The target is a bacterial HEAT repeat domain-containing protein.

Target sequence: MAARLDWQRLCAVLEDLARRDWLHVDAMVAAYRAVVATVHPALLEERLERSSDPRLRRLALEALKRAVRPKEGWSTELRAKLTAYRSDPSPLVAGAAAYVFLPEG

Starting binder sequence: KKKKKSKKIFERLIEIIKNSKSPPALVNAAALIVAIEDDGISARVVVTVIRDILRKAKENGIPLDDEQNEYLESLLERYKRQA

A model of the two together, with the target as the first chain:
């Protein structure tokens, strides 16, 4: 029983949409920003970052950006994750990650 | 305190549905509403929203393909039994 928003159930839904080839990231980013803002962004990011589907990893990048708190900025751990996204083999992921501004890099 | 987080997400998803002309966005919004259903959103509300998506897409000429329509109809049928 999920007491709150069930990020695991959300991931299962997203994986199903990706399997059906309906996950159109650019068209859906606005819809998912609302969800990511209120879901557990760090857990969502952690779950999706290792997906074999680059569209799901692209959504993990959105969750990563939400996990950055304005007051604390980019921690060492978050910077390491961003660097990994920038080296992603998919242009969809790496291209989007390249536009994320990182003050030290 | 009441569990209002799912209702805030629901309201934002409804706003996105109202403003979007994108078939993937509409289908993804429906799937997300289903994903939050257990957190205080009733099956009856889910049915209402999916009907609204289908009606809006038809009225506004939003080109849902046959598989997307079948997906939405299958969700509708599933949740009608629970409503």
């Amino acid at each position: 029983m999920a007491a709150r928003l069930d990020w695991q159930r959300l991931c299962a839904v997203l994986e199903d949409l990706a399997r059906r080839d309906w996950l159109h990231v650019d068209a859906m980013v606005a819809a998912y920003r609302a969800v990511v803002a209120t879901v557990h962004p760090a857990l969502l990011e952690e779950r999706l970052e290792r997906s074999s589907d680059p569209r799901l990893r692209r959504l993990a990048l959105e969750a990563l950006k939400r996990a950055v708190r304005p007051k604390e900025g980019w921690s060492t751990e978050l910077r390491a994750k961003l660097t990994a996204y920038r080296s992603d083999p998919s242009p969809l992921v790496a291209g989007a990650a390249a536009y994320v501004f990182l003050p030290e890099g | 305190k009441k569990k209002k987080k799912s209702k805030k997400i629901f309201e934002r998803l409804i706003e996105i549905i109202k403003n979007s002309k994108s078939p993937p966005a509409l289908v993804n919004a429906a799937a997300l509403i289903v994903a939050i259903e257990d957190d205080g959103i009733s099956a009856r509300v889910v049915v209402t929203v999916i009907r609204d998506i289908l009606r809006k897409a038809k009225e506004n000429g939003i080109p849902l393909d046959d598989e997307q329509n079948e997906y939405l109809e299958s969700l509708l049928e599933r949740y009608k039994r629970q409503a």

The structures and binding effects described here may be plausible, but all are computed rather than measured.

What does Y71I, in the binder's fourth helix, do to the starting design? The variant scores far below the parent sequence, meaning the best design so far, which is kept until something beats it. Y71 rests against target R20 and W22, and with isoleucine the binder cannot be placed reliably. A shorter, branched side chain probably cannot stand in for the broad aromatic ring.

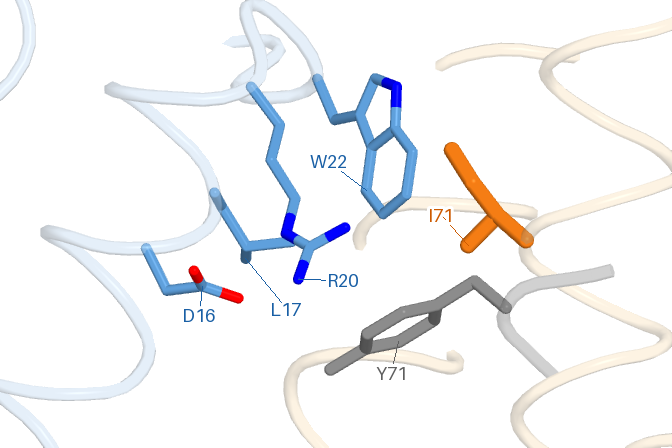
Y71I, with the old side chain in gray, the new one in orange, and target D16, L17, R20 and W22 in blue. Only one of the repeated predictions is pictured each time, with dashes for its possible hydrogen bonds; the discussion ignores those that don't recur across predictions.

How does L13I, in the first helix, fare? It comes out ahead in the prediction and becomes the parent sequence. L13 touches target V35, whereas I13 has no consistent partner. Elsewhere, binder N28 gains a hydrogen bond to the backbone of target H24, so the benefit may be indirect.

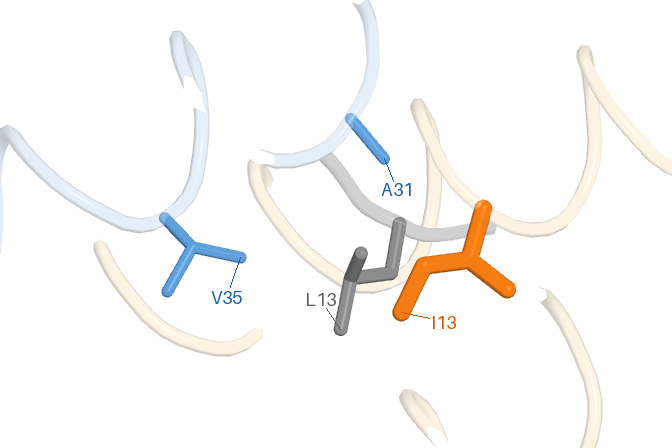
L13I beside target A31 and V35.

What about D38K+E67S, in the second and fourth helices? The pair scores about level with the parent sequence and is not kept. Binder position 38 trades a salt bridge with target R9 for a like charge beside it, and position 67 loses most of its contact with target W22. Binder A35 gains packing against target V13, but the contacts do not fully explain this tolerance.

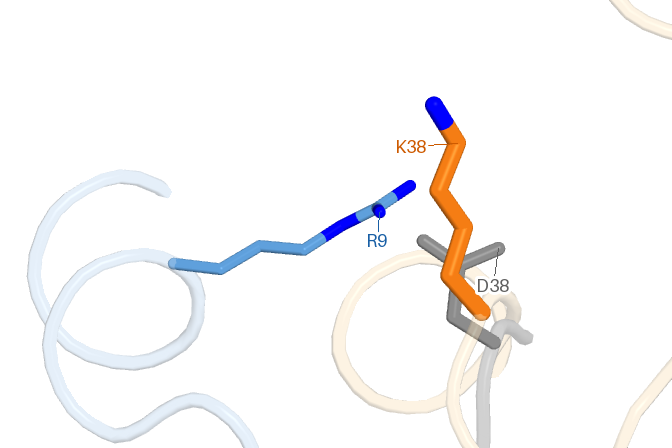
D38K beside target R9.

What follows from A31R, in the second helix? The modelled interaction gets much weaker. Binder A31 sits against target L17, and arginine leaves no dependable model of the complex. A long, charged side chain probably fits poorly in this tight, nonpolar spot.

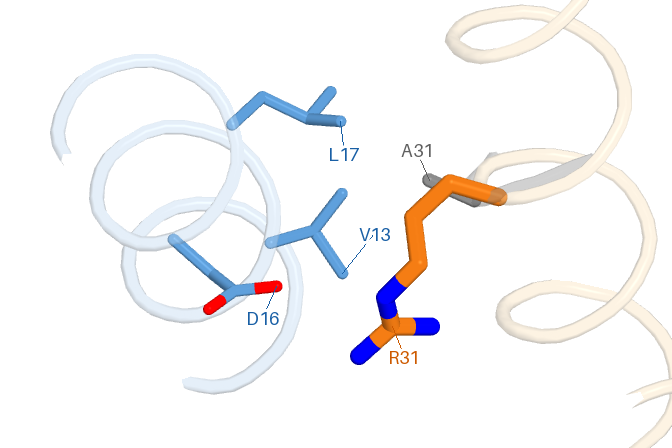
A31R with target V13, D16 and L17.

How does K5E+A31I, spanning the first two helices, compare? It falls far behind in the prediction. In the parent sequence, binder K5 meets target T38 and binder A31 meets target L17, but the variant's placement is uncertain. Crowding at position 31 is plausible, although it cannot be separated from the charge reversal at position 5.

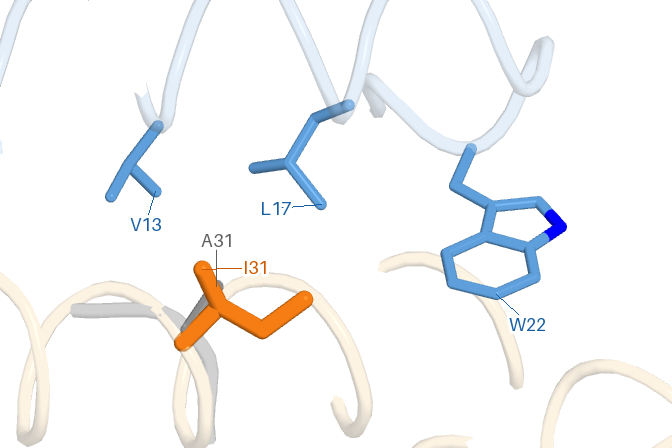
A31I with target V13, L17 and W22.

What happens with I9N, in the first helix? This variant scores below the parent sequence. I9 lies against target V35 and T38. Asparagine keeps the T38 contact, touches target A34 and hydrogen bonds to its backbone, while binder L32 picks up target A31. These gains apparently do not repay the lost hydrophobic contact with V35.

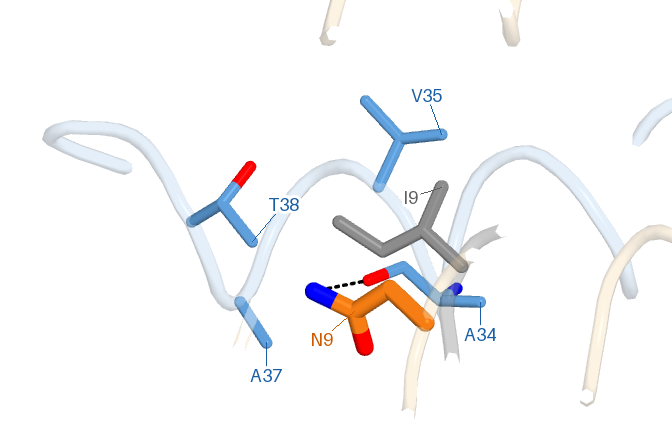
I9N among target A34, V35, A37 and T38.

Which way does Q68R, in the fourth helix, move the design? It makes the modelled interaction far weaker. Q68 leans on target W22, and with arginine no trustworthy arrangement emerges. Arginine can stack on tryptophan, but its extra length or charge seems unsuited to this site.

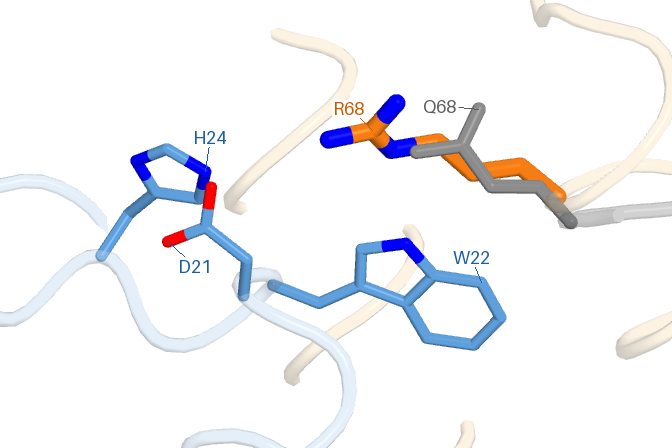
Q68R near target D21, W22 and H24.

What is the effect of L32W, in the second helix? The variant lands far behind in the prediction. L32 makes a hydrophobic contact with target M28, whereas the tryptophan variant has no clear docking position. The large, rigid ring may not fit where leucine does.

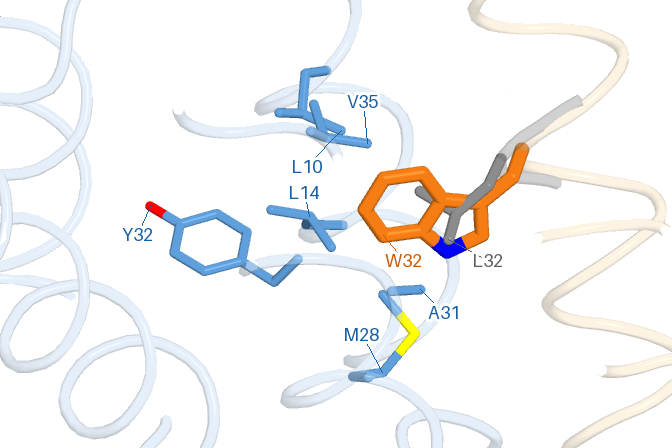
L32W with target L10, L14, M28, A31, Y32 and V35.

And A25L, earlier in the same helix? It scores below the parent sequence. Binder A25 touches target H24, while leucine meets target A27 instead. The small side chain may let this end of the helix settle closer to H24.

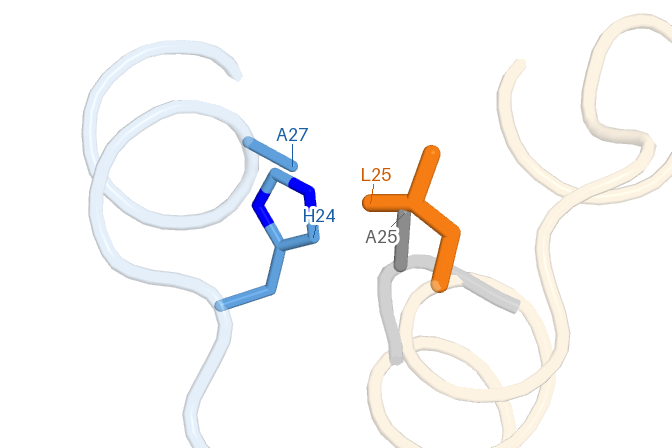
A25L beside target H24 and A27.

What does the loop replacement S22G do? The modelled interaction weakens sharply. S22 only grazes target H24, so that contact hardly explains why the variant can no longer be placed with confidence. Glycine's flexibility might loosen the loop leading into the second helix.

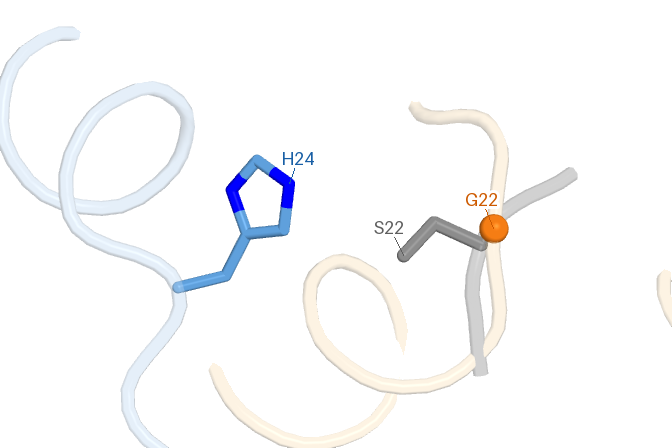
S22G near target H24.

How does A35S, in the second helix, turn out? It comes out behind in the prediction. Binder A35 nestles against target L10, and with serine the binding geometry is uncertain. A hydroxyl group is probably a poor match for this nonpolar neighbor.

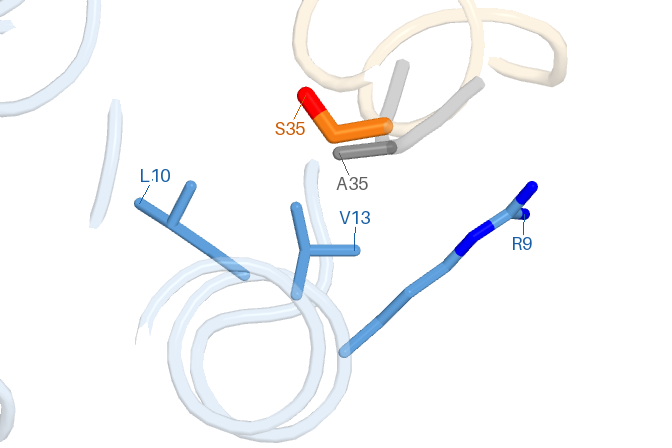
A35S with target R9, L10 and V13.

Where does A31L leave the design? It scores far below the parent sequence. Alanine's contact with target L17 gives way to an unreliable model of the complex. Since arginine and leucine each do this alone, size is a likelier problem than charge.

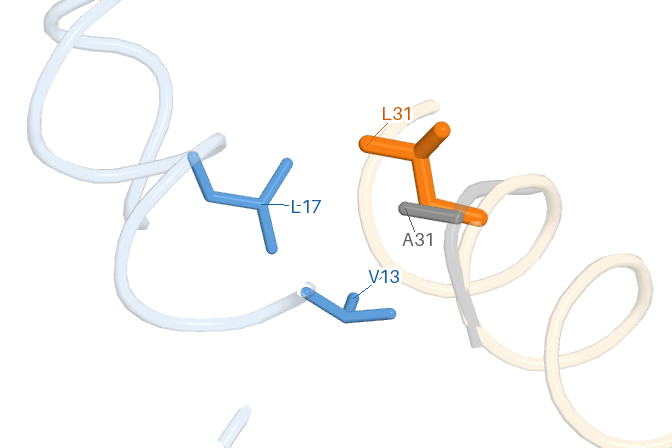
A31L beside target V13 and L17.

What comes of V27F, one helical turn earlier? The modelled interaction becomes much weaker. Binder V27 presses against target W22, and phenylalanine yields no convincing placement. Two aromatic rings can pair well, but there may be room here only for something compact.

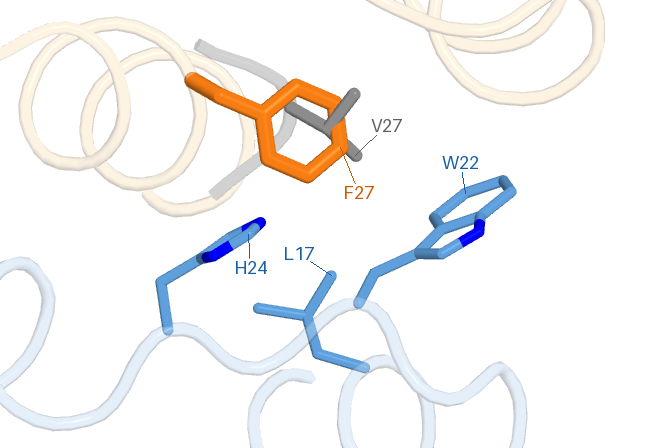
V27F with target L17, W22 and H24.

Does V34I, which adds one carbon in the second helix, make a difference? The variant falls behind in the prediction. The backbone of V34 hydrogen bonds to target R9, which I34 merely brushes. Binder A35 gains contact with target V13, apparently too little to compensate.

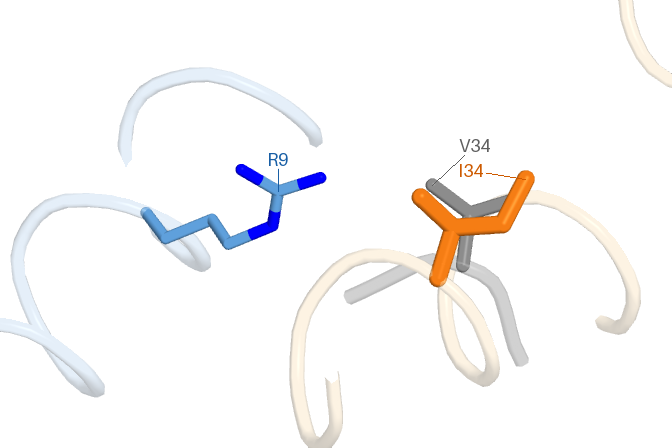
V34I beside target R9.

What if E67D shortens an acidic side chain in the fourth helix? The modelled interaction is essentially unchanged, and the parent sequence stays. Both side chains lie against target W22, and binder R12 adds a contact with target A31. Together with the earlier serine variant, this suggests that position 67 is tolerant.

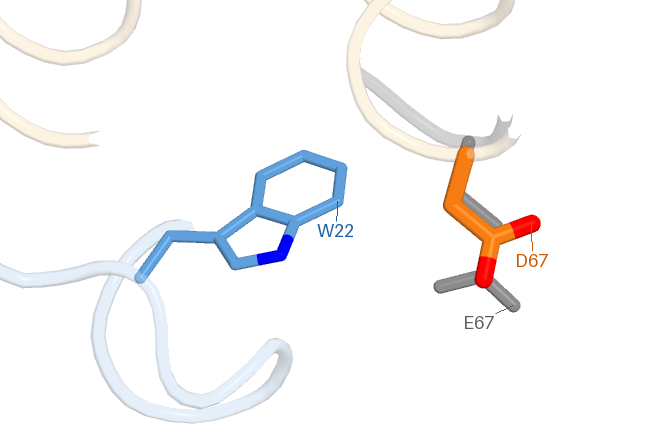
E67D beside target W22.

How does P24N, near the start of the second helix, perform? It scores far above the parent sequence and takes its place. P24 touches target H24. Asparagine keeps that contact, reaches target W22 and hydrogen bonds to the backbone of target D21. Proline cannot donate such a bond, so better anchoring to this target loop is a likely reason.

Other contacts shift too. Binder R12, N28 and I36 gain packing against target A31, L23 and V35, respectively, while binder I9 loses target T38 and binder I16 loses target A31.

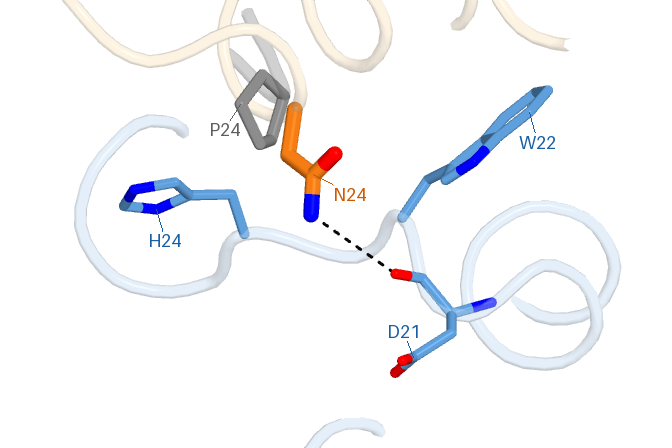
P24N with target D21, W22 and H24.

What does I16L+A35L, in the first and second helices, do? The modelled interaction gets stronger, and both replacements are carried forward. L16 touches target A27 and M28, just as I16 does. Binder A35 has a backbone hydrogen bond to target R9 and touches target V13, whereas L35 spreads across target L5, R9 and L10. Meanwhile, binder N28 loses packing against target L17, L23 and H24. The wider nonpolar reach of L35 may explain the gain, but neither replacement is tested alone.

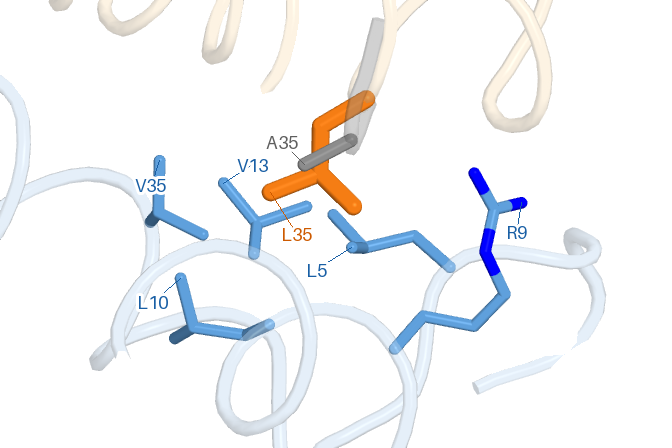
A35L among target L5, R9, L10, V13 and V35.

The best design overall carries L13I+I16L+P24N+A35L and comes out far ahead of the starting binder in the prediction, with a confidently modelled interface.

Final binder sequence: KKKKKSKKIFERIIELIKNSKSPNALVNAAALIVLIEDDGISARVVVTVIRDILRKAKENGIPLDDEQNEYLESLLERYKRQA

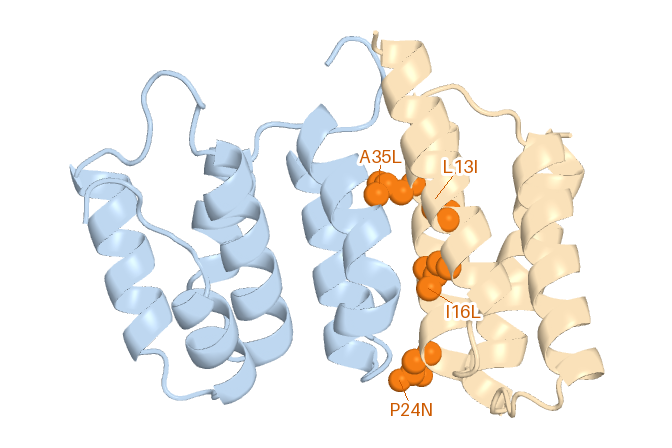
The final complex, with the target in pale blue, the binder in pale orange and the side chains that differ from the start as orange spheres.

So what does this target want from a binder? The predictions favor a close fit around target W22, supplied by binder N24, V27, E67, Q68 and Y71. They prefer asparagine at 24, which can hydrogen bond to the target loop's backbone, along with compact valine at 27, glutamine at 68 and an aromatic ring at 71. Binder N28 adds hydrogen bonds to the backbone of target W22 and H24. Positions 38 and 67 appear more forgiving, although binder E67 forms a salt bridge with target R20 in the final model.

Elsewhere, the predictions favor nonpolar side chains matched to the available space: binder I9 against target A34 and V35, binder A31 against target L17, and binder L32 against target M28. They also favor leucines at binder 16 and 35, taken together, and isoleucine at 13. They argue against extra bulk at binder positions 25, 27, 31, 32 and 34, the polar replacements tried at 9 and 35, arginine at 68 and glycine at 22.